Student: The target is bacterial large ribosomal subunit protein bL9: MAQLLLIKDVEALGRSGEIVNVKPGFARNFLLPQSLAVIADKNTLRMQERLKAEREKRAIADKKESEAVAMQIEGMTLVQVVKVDQEGHMYGSVTVAEIVHLIQDHAKIELEKKDIQLKHPIKTTGVHSLVVKLKEGVTANFNLKVMSEEGYRTSLEEQKA

The starting binder is: SMPEDIRQLYISNLKNNIRIITMLIRGLIAGGGLNDPDDRRIIRMLARRLKANKKSLAELEAM

Predicted structure:
């Protein structure tokens, strides 16, 4: 019997990363020539275990970082001021780029555009519920209040009165 | 200048962030994080955020 480390899934034999014992002819004529497995020796197994452990440790660290960001963002409300016409329709829209910028400016959290789950740019005023998705399956919910320049100015004038 | 309700909203966001970041740093250190290079990196990142959030809070409260 030959002891091999599978590097690809092989149906009816095992999954990538498993050690299998096979007849030498099967190893020589099928698994090894097709790069489906390598000979399992101490050096190969040590290297694969080390690389796997390093990847697992990196994933744990990434999850801790993502959870920290998610805890900061969860339930947060941010304000974006926009221009509207006389009927209250926005001239443009709020994009993921603007949302990322708001979060960086007002919470000091650096996100990528892909992290914001927005199917379509926001074209209406009001409060919008949004989701951020981070590494390692971590998510958070936050709110974006889109208000007109007129509404913003009115709030300032009421404050001064 | 900034409407008072918006200013108070952002102050609340910053105070919550400061509370959460402080808790996370303390938790990592208590778990032996100063002995782990990955945790030290996370602690340094959180410390930088903490400083930036405290600065922004002070600026908003001074308005």
């Amino acid at each position: 019997m030959a002891q091999l480390l599978l590097i690809k899934d092989v149906e009816a034999l095992g999954r990538s990363g498993e050690i299998v014992n096979v007849k030498p002819g099967f190893a020589r004529n099928f698994l090894l020539p097709q790069s489906l497995a390598v000979i399992a020796d101490k050096n190969t197994l040590r290297m694969q275990e080390r690389l796997k452990a390093e990847r697992e440790k990196r994933a744990i660290a990434d999850k801790k970082e993502s959870e920290a960001v998610a805890m900061q963002i969860e339930g947060m409300t941010l304000v974006q001021v926009v221009k509207v016409d006389q009927e209250g329709h926005m001239y443009g829209s709020v994009t993921v780029a603007e949302i990322v910028h708001l979060i960086q400016d007002h919470a000091k959290i650096e996100l990528e555009k892909k992290d914001i789950q927005l199917k379509h740019p926001i074209k209406t005023t009001g409060v919008h519920s949004l989701v951020v998705k981070l590494k390692e399956g971590v998510t958070a919910n936050f709110n974006l209040k889109v208000m007109s320049e007129e509404g913003y100015r009115t709030s300032l004038e009421e404050q001064k009165a | 200048s900034m409407p008072e309700d918006i200013r108070q909203l952002y102050i609340s966001n910053l105070k919550n962030n400061i509370r959460i970041i402080t808790m996370l740093i303390r938790g990592l250190i208590a778990g032996g994080g100063l002995n782990d290079p990955d945790d030290r990196r996370i602690i340094r990142m959180l410390a930088r955020r903490l400083k930036a959030n405290k600065k922004s809070l002070a600026e908003l409260e001074a308005m």

Tutor: All structures and binding outcomes here are computed predictions, not laboratory measurements.

Student: Binder Met63, in the tail, has no steady target contact. Is M63Q worth synthesizing for tighter binding?

Tutor: Probably not; predicted binding looks unchanged. Glutamine makes no lasting contact either.

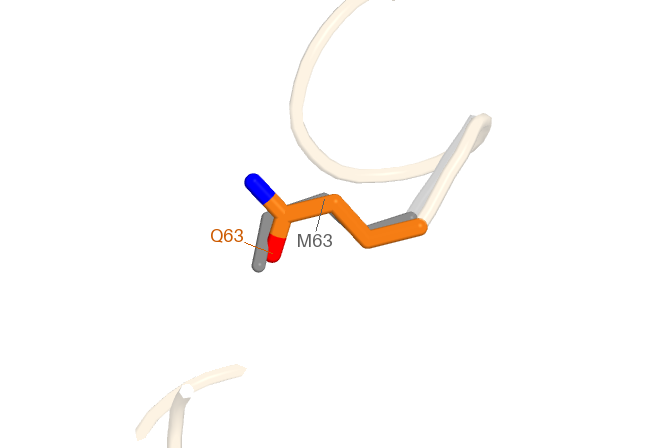
M63Q, with no target residue near enough to draw; close-ups show old side chains gray, new ones orange and target residues blue. In every panel, a dashed line is a polar contact in that particular model; the discussion ignores those that don't recur across predictions.

Student: Arg49, in the binder's second helix, hydrogen-bonds to target Gln72. Is R49Q likely to strengthen binding?

Tutor: Yes, the predictions favor it, and it becomes the current lead. Glutamine keeps that bond, so the contacts don't explain the gain. Removing a positive charge near target Lys108 may help.

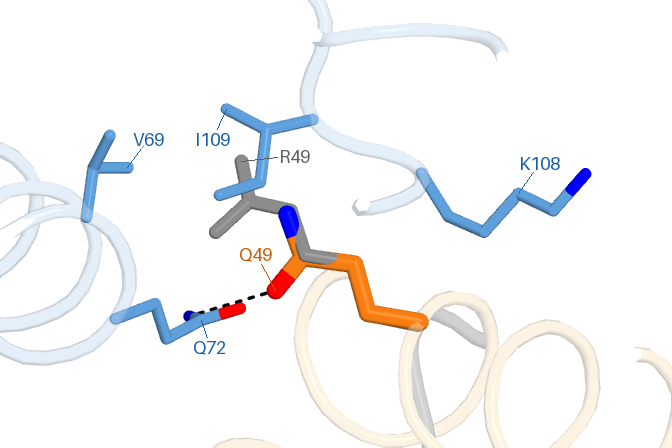
R49Q beside target Val69, Gln72, Lys108 and Ile109.

Student: In the same helix, Asp39 forms a salt bridge with target Lys64. Does binding get worse or better with D39L?

Tutor: Most likely neither, by prediction. Leucine rests against target Ala61, perhaps offsetting the loss of that bridge and another between binder Asp38 and target Lys57.

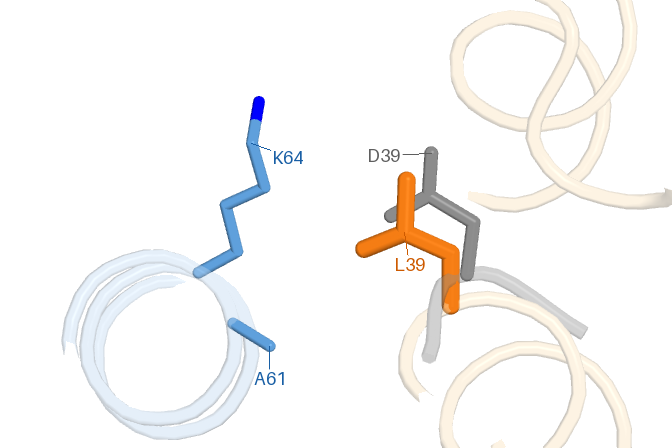
D39L with target Ala61 and Lys64.

Student: Glu4, in the binder's first helix, lies against target Gln159 and makes a backbone hydrogen bond to it. Is E4D worth making?

Tutor: Probably not; modelled binding is about the same. The shorter aspartate loses the packing but keeps the bond, which needs no particular side chain.

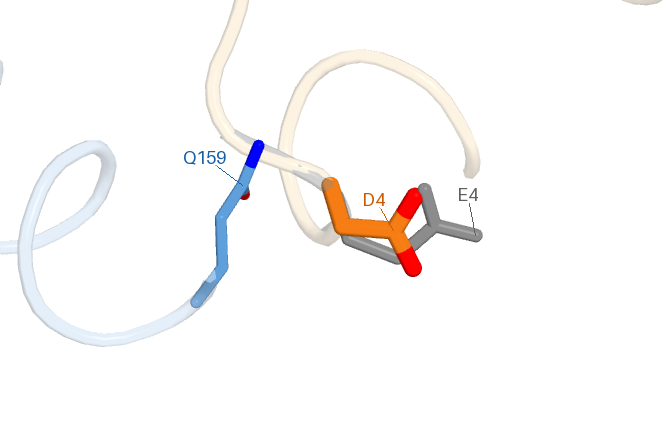
E4D with target Gln159.

Student: Further along, binder Tyr10 packs against target Leu78 and His106 and hydrogen-bonds to the backbone of target Val79. Would Y10E strengthen binding?

Tutor: No, it is predicted to weaken it. Glutamate keeps only the His106 contact, and binder Ser56 loses its hydrogen bond to target Lys108. A charged group probably suits this partly nonpolar site poorly.

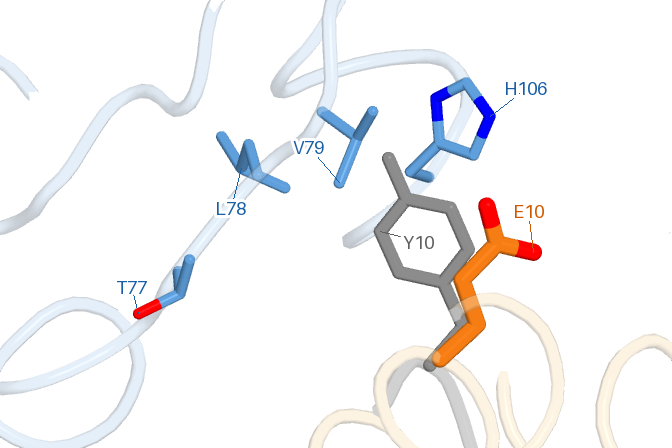
Y10E among target Thr77, Leu78, Val79 and His106.

Student: Binder Ile6 sits against target Val79, Met147 and Tyr152, Leu9 against target Thr77, and Arg41 pairs with target Glu65. Is binding worse or better with I6V, L9Y and R41F together?

Tutor: Far worse, the predictions say, with no reliable placement of the binder. Valine may underfill the hydrophobic patch, or tyrosine may crowd the target strand, but no single replacement can be blamed.

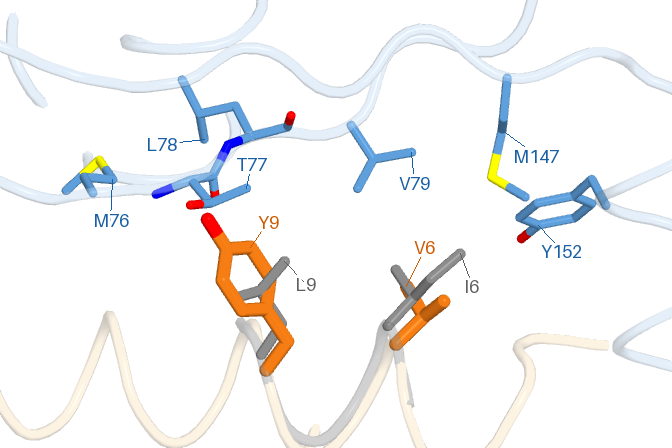
I6V and L9Y laid onto the earlier pose, near target Thr77, Val79, Met147 and Tyr152.

Student: Back to binder Asp39 and its bridge to target Lys64: is D39Q worth synthesizing?

Tutor: Probably not; computed binding holds level. Glutamine only grazes Lys64, and the bridges from binder Asp38 and Arg41 also disappear. These charge pairs seem to contribute little.

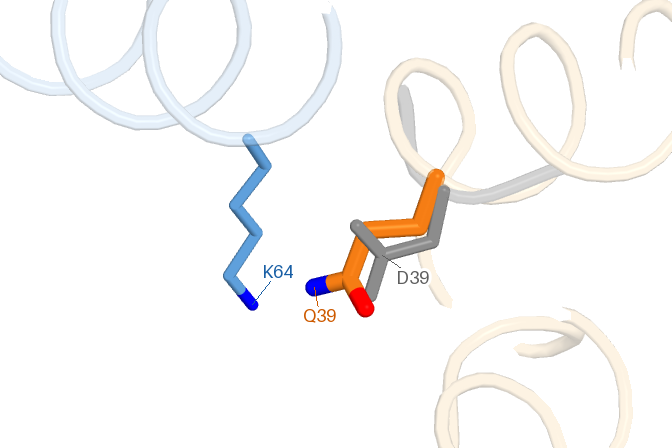
D39Q with target Lys64.

Student: Binder Ile6 occupies that hydrophobic patch, loop residue Asp36 pairs with target Lys57, and Ile42 lies against target Lys64 and Glu65. Are I6L, D36Y and I42W likely to strengthen binding?

Tutor: No, expect much weaker binding; the complex has no dependable arrangement. Leucine's different branching or the bulky rings could spoil the fit, but their effects can't be separated.

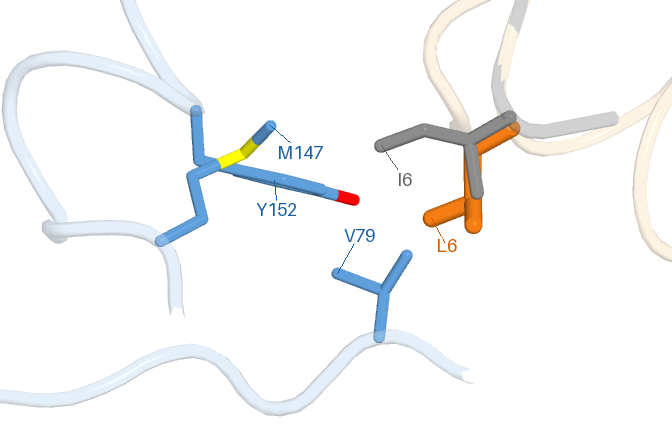
I6L with target Val79, Met147 and Tyr152.

Student: Binder Tyr10 has both ring packing and that bond to the target's Val79 backbone. Worse or better with Y10F?

Tutor: Much worse, as modelled. Phenylalanine contacts target Val79 and His106 but lacks the hydroxyl for the bond, and binder Ile6 loses touch with Val79. Binder Asn17 gains hydrogen bonds to target Gln72 and the Ala107 backbone, apparently too little compensation. In this setting, the hydroxyl seems to help seat the helix.

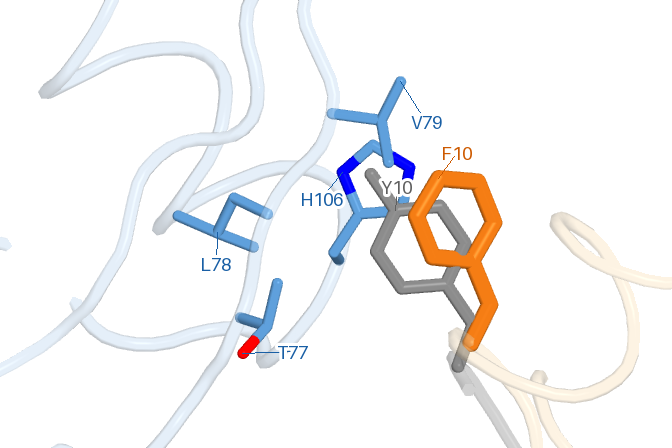
Y10F with target Thr77, Leu78, Val79 and His106.

Student: Binder Asp36 pairs with target Lys57, while in the second helix Leu46 brushes target Ala68 and Gln72, and Ser56 bonds to target Lys108. Is a variant with D36W, L46Y and S56Q worth making?

Tutor: No, its predicted binding is far worse. The binder shifts: tryptophan finds no steady partner, tyrosine skims target Ala68, and glutamine skims target Asp105 and His106. Binder Asn17 and Ile21 come off target Gln72, so the added bulk may collectively displace the first helix.

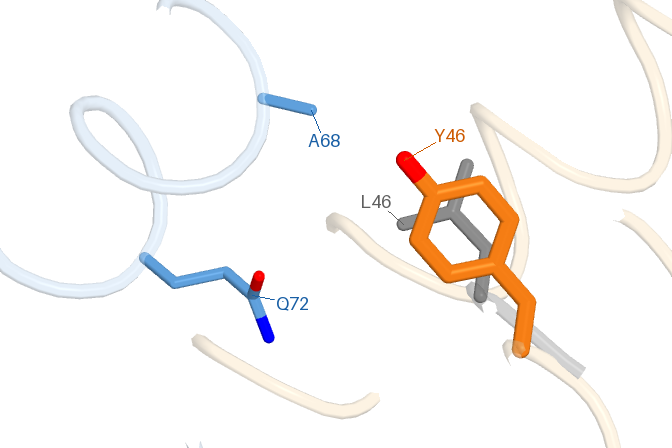
L46Y with target Ala68 and Gln72.

Student: In the first helix, Asn13 touches target Met76 and bonds to the target's Thr77 backbone, Met23 grazes target Met71, and Leu24 rests on target Ala68. Would N13I, M23R and L24M strengthen binding?

Tutor: No, they are predicted to weaken it greatly, leaving the binder's position uncertain. Isoleucine's side chain cannot hydrogen-bond, which is one possible cause among three replacements.

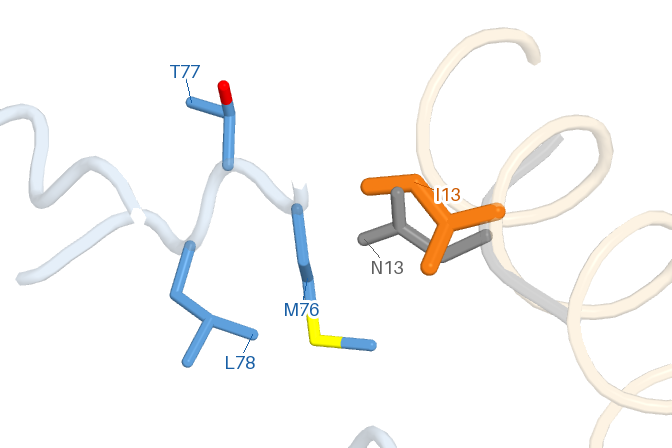
N13I laid onto the earlier pose, beside target Met76, Thr77 and Leu78.

Student: Binder Tyr10 and Asn13 bond to the target backbone at Val79 and Thr77, and Asn17 lies against target Gln72. Worse or better with Y10F, N13Q and N17R?

Tutor: Better, according to the predictions, and this becomes the current lead. Phe10 packs against target Val79 and His106. Gln13 keeps the Met76 contact and Thr77 bond and adds a bond to His106. Arg17 bonds to the target's Gln72 backbone and His106 while lying against Ala107. Since Y10F alone fares badly, the longer polar side chains probably supply the gain, though their shares are unknown.

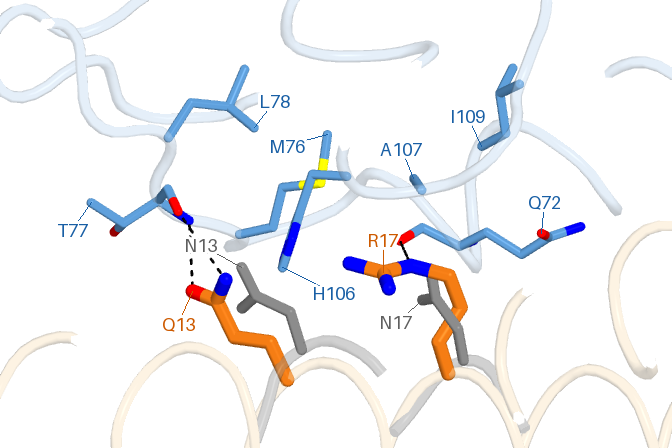
N17R and N13Q with target Gln72, Met76, Thr77, His106 and Ala107.

Student: Near the binder's N-terminus, Met2 lightly touches target Tyr152, Leu156 and Gln159. Is M2E worth synthesizing?

Tutor: Probably not; no real change is predicted. Glutamate pairs with target Lys145 and contacts Met147, but binder Ser1, Glu4 and Arg17 each lose a hydrogen bond, perhaps an even trade.

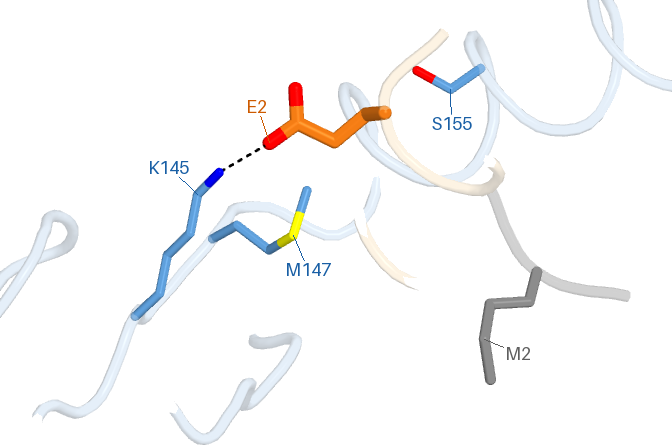
M2E, with the old binder laid onto the new pose, near target Lys145, Met147 and Ser155.

Student: Binder Phe10 contacts target Val79 and His106, Thr22 has no steady partner, and Gln49 bonds to target Gln72. Would F10Y, T22E and Q49I strengthen binding?

Tutor: No, the computed effect is neutral. Tyrosine regains the Val79 backbone bond, glutamate stays unengaged, and isoleucine trades the Gln72 bond for glancing contacts. The effects may cancel, or each may be small.

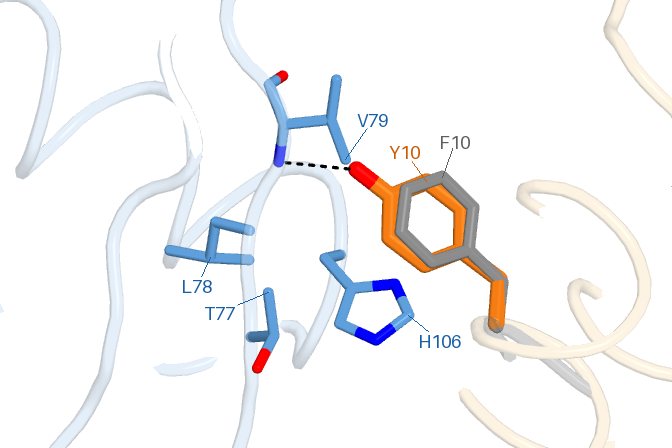
F10Y with target Thr77, Leu78, Val79 and His106.

Student: Binder Arg41 forms a salt bridge with target Glu65. Worse or better with R41Y?

Tutor: Most likely neither, as modelled. Tyrosine hardly reaches Glu65, while binder Asp38 gains a bridge to target Arg58. Again, a charge pair here looks replaceable.

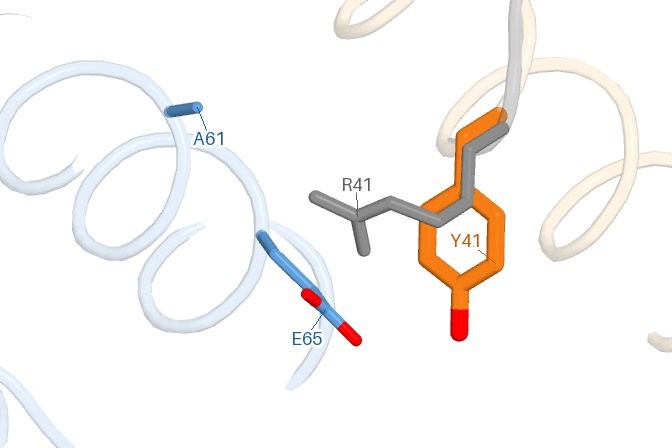
R41Y with target Ala61 and Glu65.

Student: Binder Arg17 bonds to target His106 and the Gln72 backbone. Is R17Q worth making?

Tutor: Probably not; expected binding is similar. Glutamine still packs against target Gln72 and Ala107, now bonding to Gln72 and the Ala107 backbone. Reach and hydrogen bonding seem to matter more than charge.

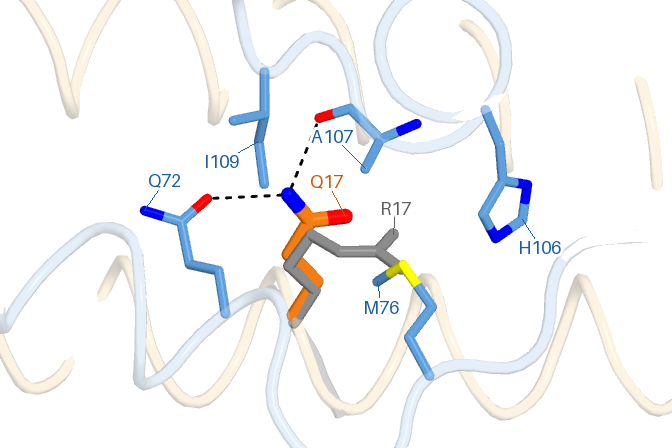
R17Q with target Gln72, His106 and Ala107.

Student: Binder Ser56 now only brushes target Lys108. Would S56T strengthen binding?

Tutor: No, it is predicted to be neutral. Threonine's contact is just as faint, so its extra methyl apparently adds nothing.

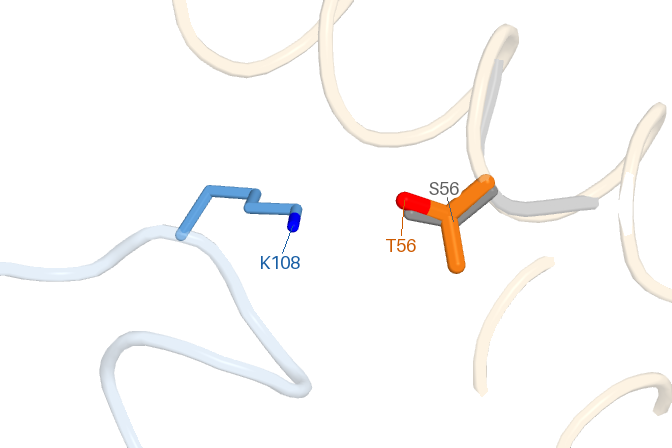
S56T with target Lys108.

Student: Binder Phe10 sits against target Val79 and His106, Ser12 has no steady contact, and Leu14 skims His106. Worse or better with F10Y, S12E and L14A?

Tutor: Most likely neither, by prediction. Tyrosine restores the Val79 backbone bond, while glutamate and alanine make no lasting contact. Binder Arg17 gains a bond to the His106 backbone, but Gln13 loses its His106 bond and Ile6 comes off target Met147, possibly balancing the gains.

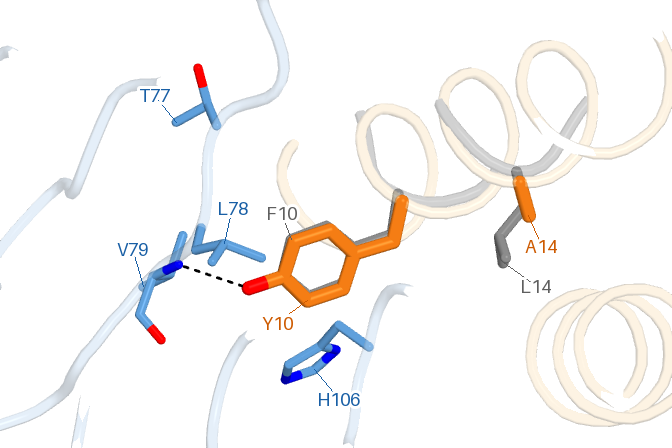
F10Y and L14A with target Thr77, Leu78, Val79 and His106.

Student: Which design comes out best overall?

Tutor: The one carrying R49Q, Y10F, N13Q and N17R, predicted to bind far better than the start, with a confidently modelled interface: SMPEDIRQLFISQLKNRIRIITMLIRGLIAGGGLNDPDDRRIIRMLARQLKANKKSLAELEAM

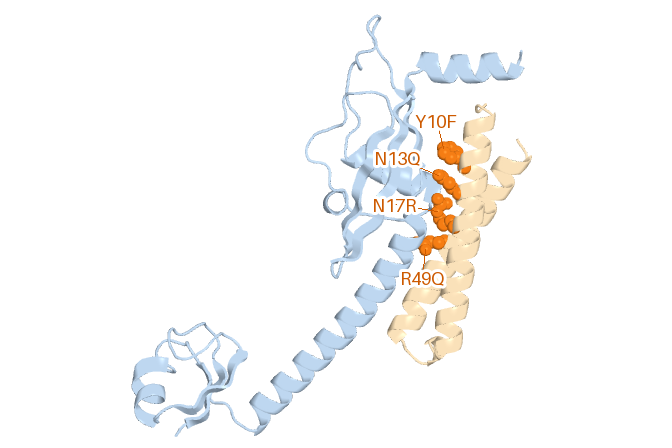
The final complex, with the target pale blue, the binder pale orange and the replaced side chains as orange spheres.

Student: So what does this target want from a binder?

Tutor: The predictions favor a first helix combining hydrophobic packing with polar bonds. Binder Ile6 covers target Val79, Met147 and Tyr152, while Leu9, Ile20, Ile21 and Leu24 extend the packing. Position 10 suits an aromatic ring. Glutamine at 13, with arginine or glutamine at 17, links the target's Thr77 backbone and Gln72 to the His106 and Ala107 region. In the second helix, glutamine is favored over arginine at 49, and the salt bridges at 39 and 41 look dispensable.

The predictions argue against glutamate at 10, or phenylalanine there without the longer residues at 13 and 17. Combinations that alter Ile6, put isoleucine at 13 or add several bulky side chains also fare badly, though the individual culprits remain uncertain.